Nanobody variants against an Arabidopsis TIR domain-containing protein

The target is a TIR domain-containing protein from Arabidopsis thaliana: MNSSPKMKHDVFISFRSKDTRDNFVSHLCGCLRRKRIKTFLYDELPADERYEESLKAIEVSKISVIVFSENFGDSRWCLDEVVAILKCKEKFGQIVIPVLYHVDPLDIENQTGSFGDAFAKRRDKAEQLQEWKDSFTEAINLPGWSTAYLSDEEMLVNGIAREIENKLLRASRTKISYTKAELTELCGSGLGPFLGFTIKLKDQTDLVVFQRC

The starting nanobody, numbered sequentially like the target, is: QVQLQESGGGLVQAGGSLKLSCTASGLTFFDYAMGWFRQIARKKREFVASIIWSSGSTNYLDSVKGRFIISRDDAKNTLYLQMNSLKPEDTAVYYCAAGQFRGGGPDPAAYRYWGQGTQVTVSS

Backbone model:
Amino acid sequence: MNSSPKMKHDVFISFRSKDTRDNFVSHLCGCLRRKRIKTFLYDELPADERYEESLKAIEVSKISVIVFSENFGDSRWCLDEVVAILKCKEKFGQIVIPVLYHVDPLDIENQTGSFGDAFAKRRDKAEQLQEWKDSFTEAINLPGWSTAYLSDEEMLVNGIAREIENKLLRASRTKISYTKAELTELCGSGLGPFLGFTIKLKDQTDLVVFQRC
Amino acid sequence: QVQLQESGGGLVQAGGSLKLSCTASGLTFFDYAMGWFRQIARKKREFVASIIWSSGSTNYLDSVKGRFIISRDDAKNTLYLQMNSLKPEDTAVYYCAAGQFRGGGPDPAAYRYWGQGTQVTVSS
């Protein structure tokens, strides 16, 4: 049976540094790390390793967050990351959370505004261009977050972090064997209010367990 | 193919209670903002209540606050609206809706998927 590779990161964040590194992404990464969520940012790598190691990191991350911003499509790097993330979603069931950061999803879907300009620059790569467009359209149609509906950045960051925390807990709760210490830690972390969970046995028999914390 | 189905509507006397249910096929509610809306004939749909499934955050129309309770059952993938102290003014078709983006709250444009509705009639 072919399973996902061993995970090195809890969260991979795809973002355009020009737009969001020193504001939204900085705050989101800080919030996640205070919760002890292992978060990968490409610019923490040596410059000559960033592109290739970022693509590898996607495959070993439990969750990918895609921060769509005004200039996101201007980076070939960002275009390739979205394709890679959606391939990981299809192949491994990776969780993908789109964040529309001061962008209109219709501009992505209809290829207008800055996204239209970004794709127009690449018309001579027709097959690759179609793959980038299809991947963007798929990503923005996933459940996610948008500044159009929640403009307070502190609330946005906290909401995204809470969703990530809950999804990591659900993935953790499918583990067949927990030690007593692990169960105590999960209950004591404040994750207990988020309902019951399912434990999957190694023989693939599902067991539904409701945990009171 | 995503489908939402409401149930639990009916005729009730003023002061009475009903509990609406919404079930879904083709989606897992955990990833969505969920809402209840209502519509009186020939009027725009009115927001009633919403919940962000993953966080449990709720929002209510002021005139139903304290009387209506939105809730969920993750194991059954079911959304509920407990309606207490019903008034004739609560008479409407009630719709379940699911929103792709969290924080959509009272704006019906934030909700991508809609049920067919269930009639609630409150007699005086």

Every structure and binding effect described here is computed, not measured.

How does F101T/R102S/G103F compare with the starting design in predicted affinity? In the binder's CDR3, F101 packs against target L100 and G144 through S146, plus Y149; R102 hydrogen-bonds to G144 and pairs with E163; G103 grazes Y149.

It falls far short, with no reliable pose. Losing two large contact residues probably hurts, though the swaps cannot be judged separately.

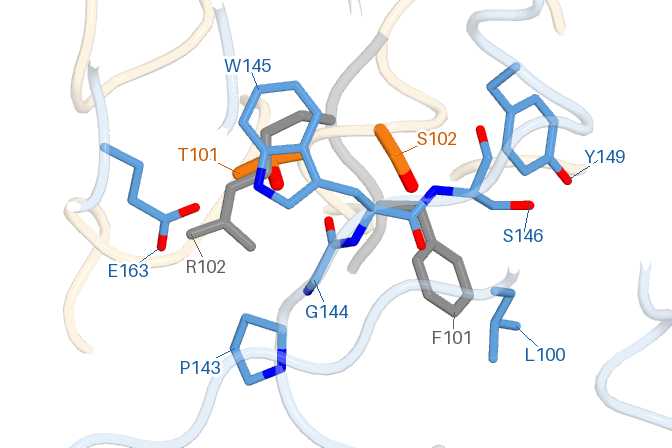
R102S and F101T, overlaid on the earlier pose near target G144, W145 and E163, with old side chains gray, new ones orange and target residues blue. These views use one predicted model apiece and draw its polar contacts as dashes; the text goes by what most predictions agree on, which may be fewer bonds.

True or false: Y32V/S55R/R102K is predicted to outperform the incumbent, the best design so far. Besides R102, this changes CDR1's Y32, which rests on target P143, and CDR2's S55, which touches target R162.

False: it is predicted to do far worse, and its placement is uncertain. Lysine preserves the charge at 102, but an arginine at 55 may repel R162.

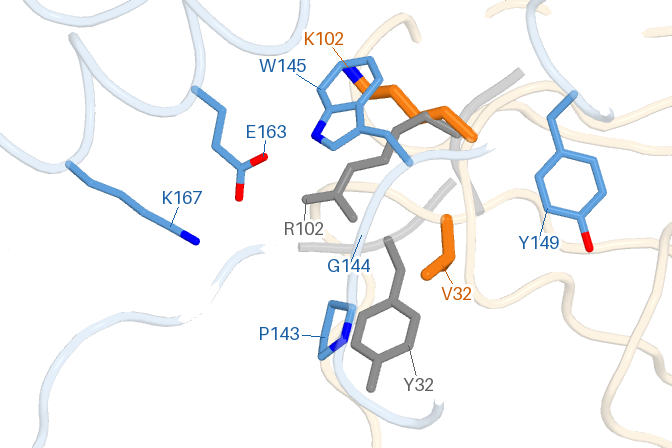
R102K and Y32V near target P143, W145 and E163.

Should Y32M/S54K/S55F/A110P be expected to bind worse than the incumbent? Y32 and S55 contact target P143 and R162, S54 makes a backbone hydrogen bond to N166, and CDR3's A110 lies against Y149.

Yes, far worse in the prediction, which finds no dependable binding mode. Bulkier CDR2 residues might crowd the target's helix, among other possible causes.

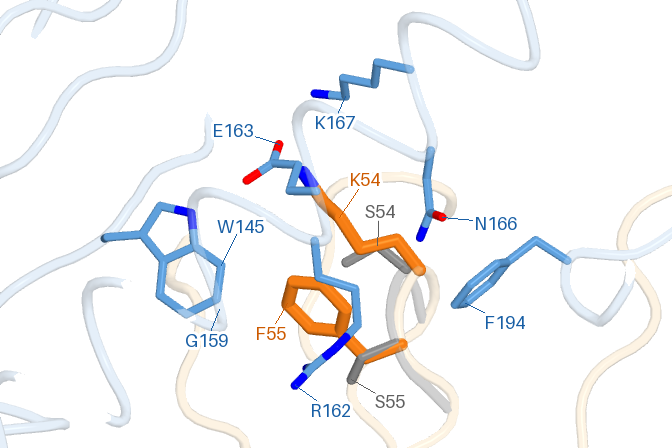
S55F and S54K, overlaid on the earlier pose near target R162 and N166.

Is R102D/G103A/A109I/R112N a favourable change for predicted binding? R102 forms a salt bridge with target E163, G103 and A109 brush Y149, and R112 hydrogen-bonds to N141.

No, it is computed to be strongly unfavourable, leaving the pose unresolved. An aspartate facing E163 could turn attraction into repulsion, although the other swaps may contribute.

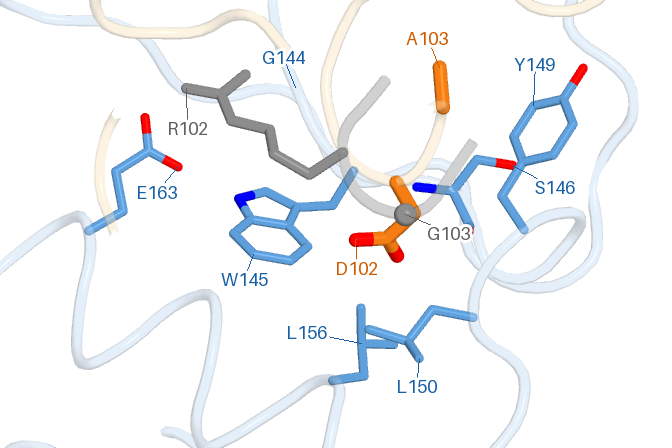
R102D and G103A, overlaid on the earlier pose near target W145, Y149 and E163.

What is the impact of D31A on modelled binding strength? This CDR1 aspartate touches target P143, sits near the like-charged E163 and forms a salt bridge with K167.

Modelled strength drops sharply, and no convincing complex emerges. This lone swap suggests that pairing with K167 is worth more than any relief from repulsion by E163.

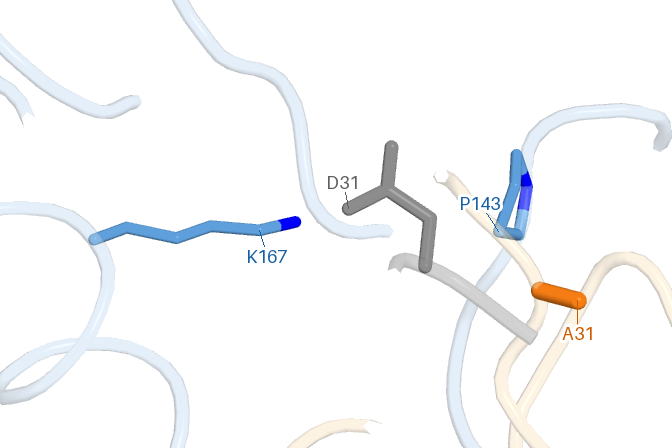
D31A, overlaid on the earlier pose near target P143 and K167.

How does R102I compare with the incumbent in predicted affinity? R102 lies along target P143, G144 and W145, hydrogen-bonds to G144's backbone and pairs with E163, close to the positive K167.

It is predicted to outperform it by a wide margin and becomes the incumbent. I102 gives up the salt bridge but keeps the backbone-to-backbone bond with G144 and packs on G144 and W145. Nearby packing shifts, and binder Q100 gains a hydrogen bond to target N141's backbone. A branched hydrocarbon probably suits W145 while removing a positive charge beside K167.

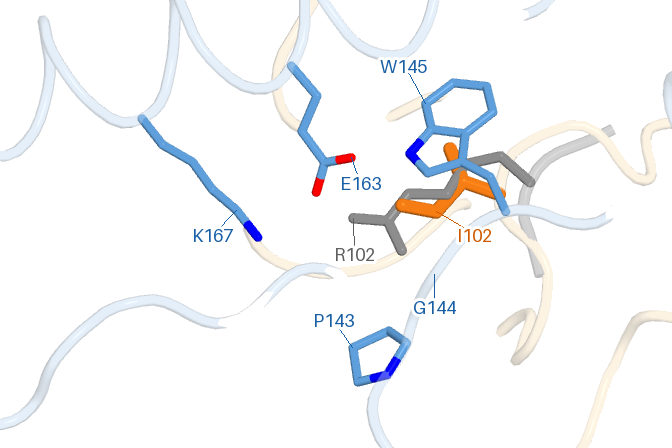
R102I near target G144, W145, E163 and K167.

True or false: S57A/F101M/A110E is expected to outperform the incumbent. S57 only skims target R162, F101 fits against L100, P105, W145, S146 and Y149, and A110 touches Y149.

False: the prediction is far poorer, with no settled pose. Flexible methionine may replace the ring badly, or glutamate may be too large at 110.

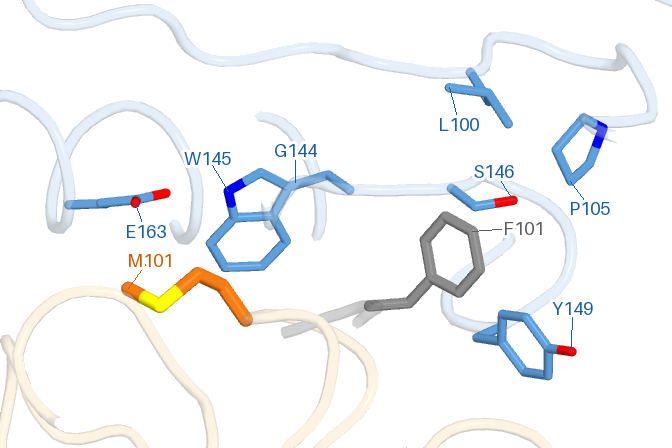
F101M, overlaid on the earlier pose near target L100, P105 and W145.

Should D31I/S55D/I102L/D107E be expected to bind worse than the incumbent? D31 pairs with target K167, S55 touches R162, I102 lies on G144 and W145, and CDR3's D107 contacts Y149.

Yes, much worse, and the model cannot place it with confidence. Removing D31 was damaging alone, so this result says little about the accompanying swaps.

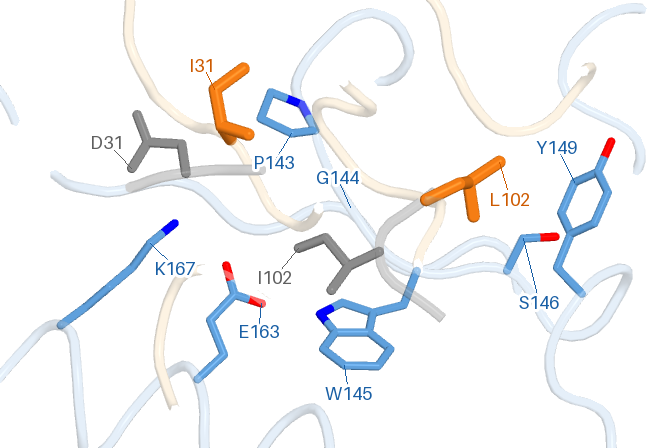
I102L and D31I, overlaid on the earlier pose near target W145 and K167.

Is F101W/D107S/A109S a favourable change for predicted binding? F101 occupies the patch around target L100 and W145, while D107 and A109 both lean on Y149.

Yes, it is computed to be favourable, and all three swaps carry forward. W101 packs against L100, G144, W145, S146 and Y149, S107 keeps contact with Y149, and S109 adds hydrogen bonds to that tyrosine. Q100 loses its bond to N141's backbone. The broader ring and new polar contacts plausibly help, but neither is tested alone.

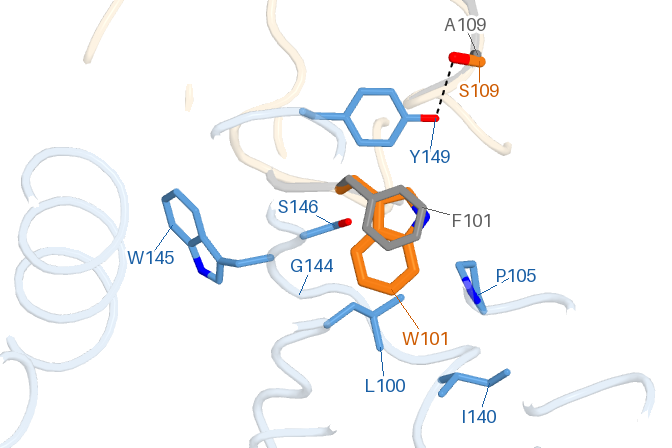
F101W and A109S near target L100, W145 and Y149.

What is the impact of F30S/S54H/S55Y/S109I on modelled binding strength? CDR1's F30 packs against target K167 and R170, S54 bonds to N166, S55 touches R162, and S109 hydrogen-bonds to Y149.

Modelled strength falls steeply, with no trustworthy pose. Losing F30's ring, losing S109's hydroxyl or crowding CDR2 could each be responsible.

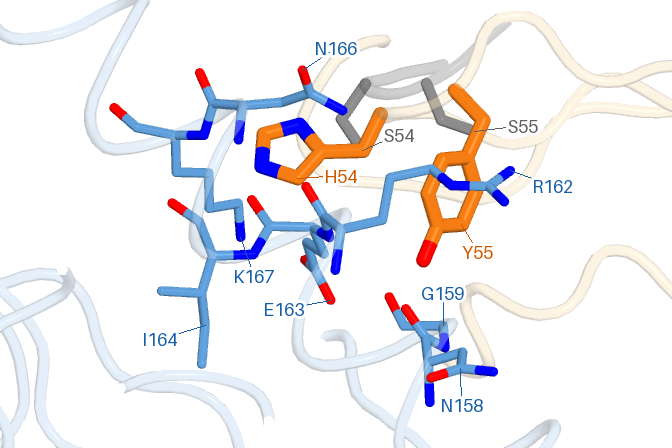
S55Y and S54H, overlaid on the earlier pose near target R162 and N166.

How does D31L compare with the incumbent in predicted affinity? D31's contact here is its salt bridge with target K167.

It falls well short in the prediction, and the binder finds no clear position. Leucine is near aspartate's size yet fares like alanine, suggesting that the charge matters.

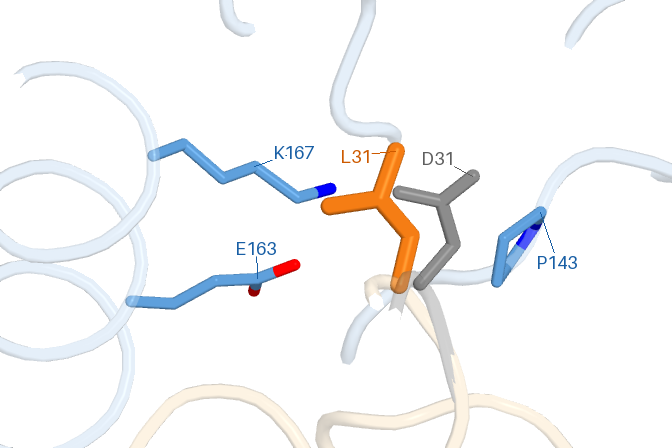
D31L, overlaid on the earlier pose near target P143, E163 and K167.

True or false: F30D/S55Q/A110I is predicted to outperform the incumbent. F30 rests on target K167 and R170, S55 on R162, and A110 on Y149.

False: it is expected to underperform badly, with its pose in doubt. Aspartate might complement those positive residues but cannot cover their hydrocarbon stems as a ring does. The other swaps cloud that reading.

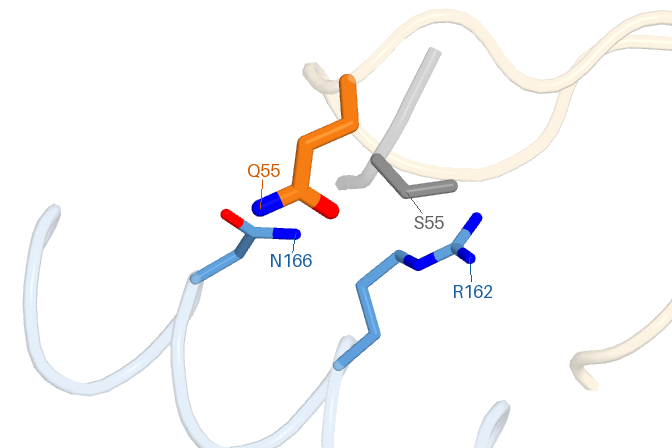
S55Q, overlaid on the earlier pose near target R162 and N166.

Should S107G be expected to bind worse than the incumbent? The binder's S107 packs against target Y149.

Yes, far worse by prediction, and no firm pose results. Such a modest contact hardly explains the drop; glycine may also loosen CDR3.

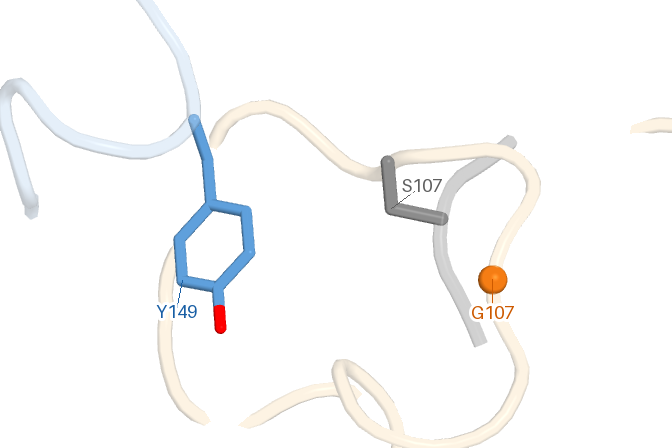
S107G beside target Y149.

Is A110I a favourable change for predicted binding? The methyl group of binder A110 sits against target Y149.

No, it is computed to be very unfavourable, without a credible complex. Space there is probably tight, which fits the poor results of variants carrying proline or glutamate.

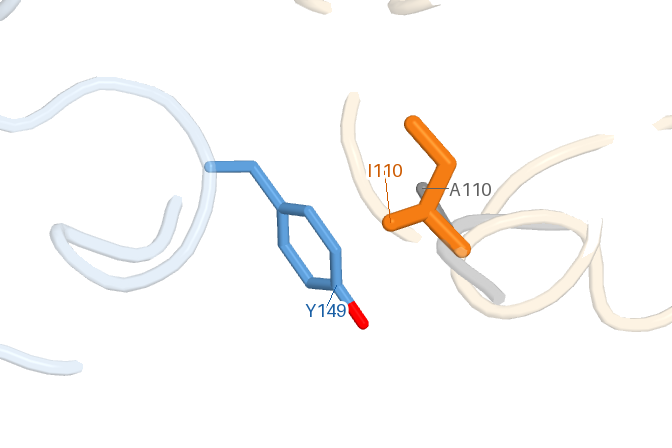
A110I, overlaid on the earlier pose beside target Y149.

What is the impact of T28D/S55D/G99A/P108E on modelled binding strength? S55 touches target R162, while T28 in CDR1 and G99 and P108 in CDR3 make no consistent contact.

Modelled strength increases, and this variant becomes the incumbent. D55 adds a salt bridge with R162, and D28 forms one with R170, which loses its pairing with the binder's framework D74. A99 and E108 still make no lasting contact. Better charge matching is the likely reason, though no swap is isolated. The earlier variant carrying S55D also lacked D31, which may have masked any benefit.

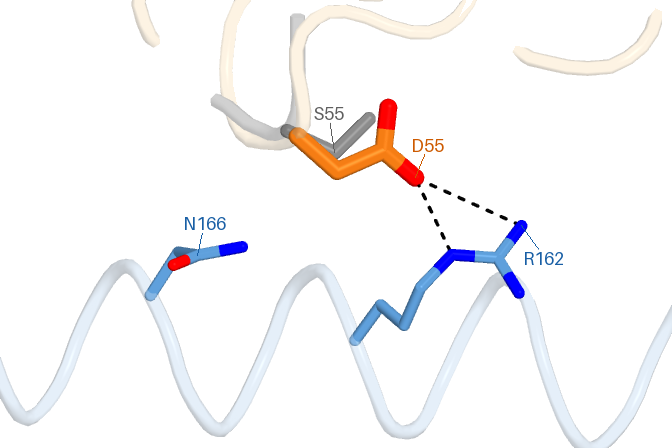
S55D near target R162 and N166.

How does F30T/I102P/S109T compare with the incumbent in predicted affinity? F30 covers target N166, K167 and R170, I102 packs on P143 through W145 and bonds to G144's backbone, and S109 hydrogen-bonds to Y149.

It is predicted to trail far behind, with no well-defined pose. Proline lacks a backbone NH and could disrupt the pairing with G144, while losing F30 may add to the damage.

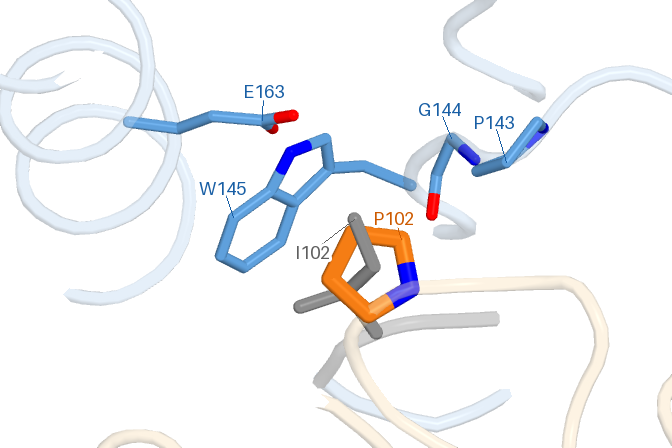
I102P near target P143, G144 and W145.

True or false: D28T/W101F/I102R is expected to outperform the incumbent. D28 pairs with target R170, W101 spans L100, P105 and the G144 to Y149 stretch, and I102 lies along P143 through W145.

False: restoring these starting residues is predicted to be far worse. T28 loses R170, F101 shifts toward P98 and I140, and R102 regains E163 and bonds to S146's backbone. Binder S107 and S109 both lose Y149. The restored salt bridge apparently cannot compensate, consistent with the effect of R102I alone.

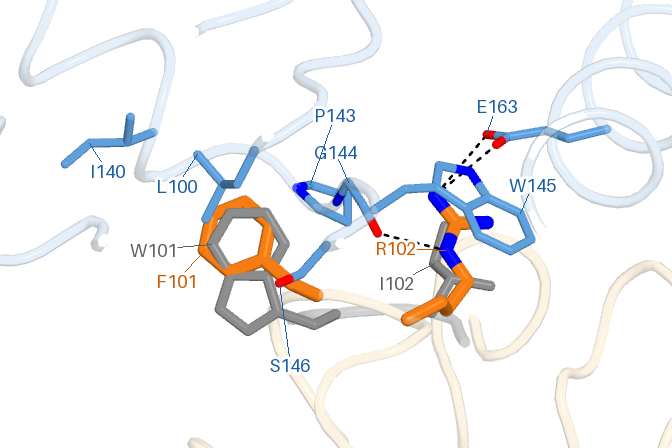
W101F and I102R near target L100, W145 and E163.

The best design, predicted to bind far better than the start through a confidently modelled interface, carries T28D/S55D/G99A/F101W/R102I/D107S/P108E/A109S: QVQLQESGGGLVQAGGSLKLSCTASGLDFFDYAMGWFRQIARKKREFVASIIWSDGSTNYLDSVKGRFIISRDDAKNTLYLQMNSLKPEDTAVYYCAAAQWIGGGPSESAYRYWGQGTQVTVSS

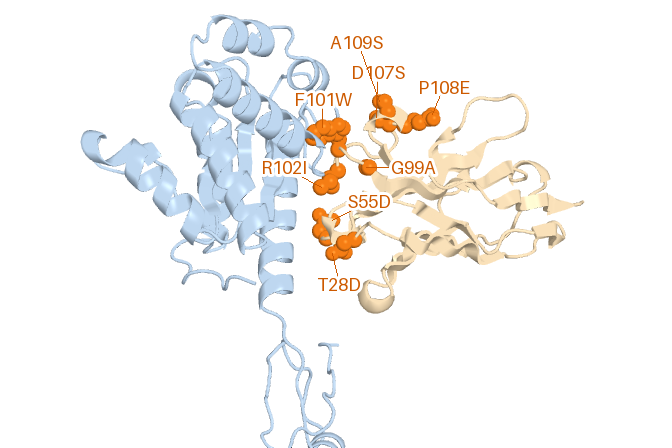
The final complex, with the target pale blue, the binder pale orange and side chains that differ from the start as orange spheres.

The predictions favour a CDR3 laid along the target's L142 to Y149 loop. Binder Q100 and I102 pair with G144's backbone, a large aromatic at 101 covers L100, P105 and W145, and isoleucine beats arginine at 102. Around target Y149, they favour small residues: serines at 107 and 109 and alanine at 110. Binder Y32 on P143 and R112 on N141 complete this side.

Along the target's positively charged helix, the predictions favour aspartates at binder 31, 28 and 55, facing K167, R170 and R162, with the firmest evidence for D31. F30 and S54 supply packing and a backbone hydrogen bond there.

The clearest things to avoid, by prediction, are a nonpolar residue at 31, arginine at 102, glycine at 107 and added bulk at 110. Replacing F30, enlarging 54, putting large residues at 55 or removing the ring at 101 also looks risky, though those changes appear only alongside other swaps.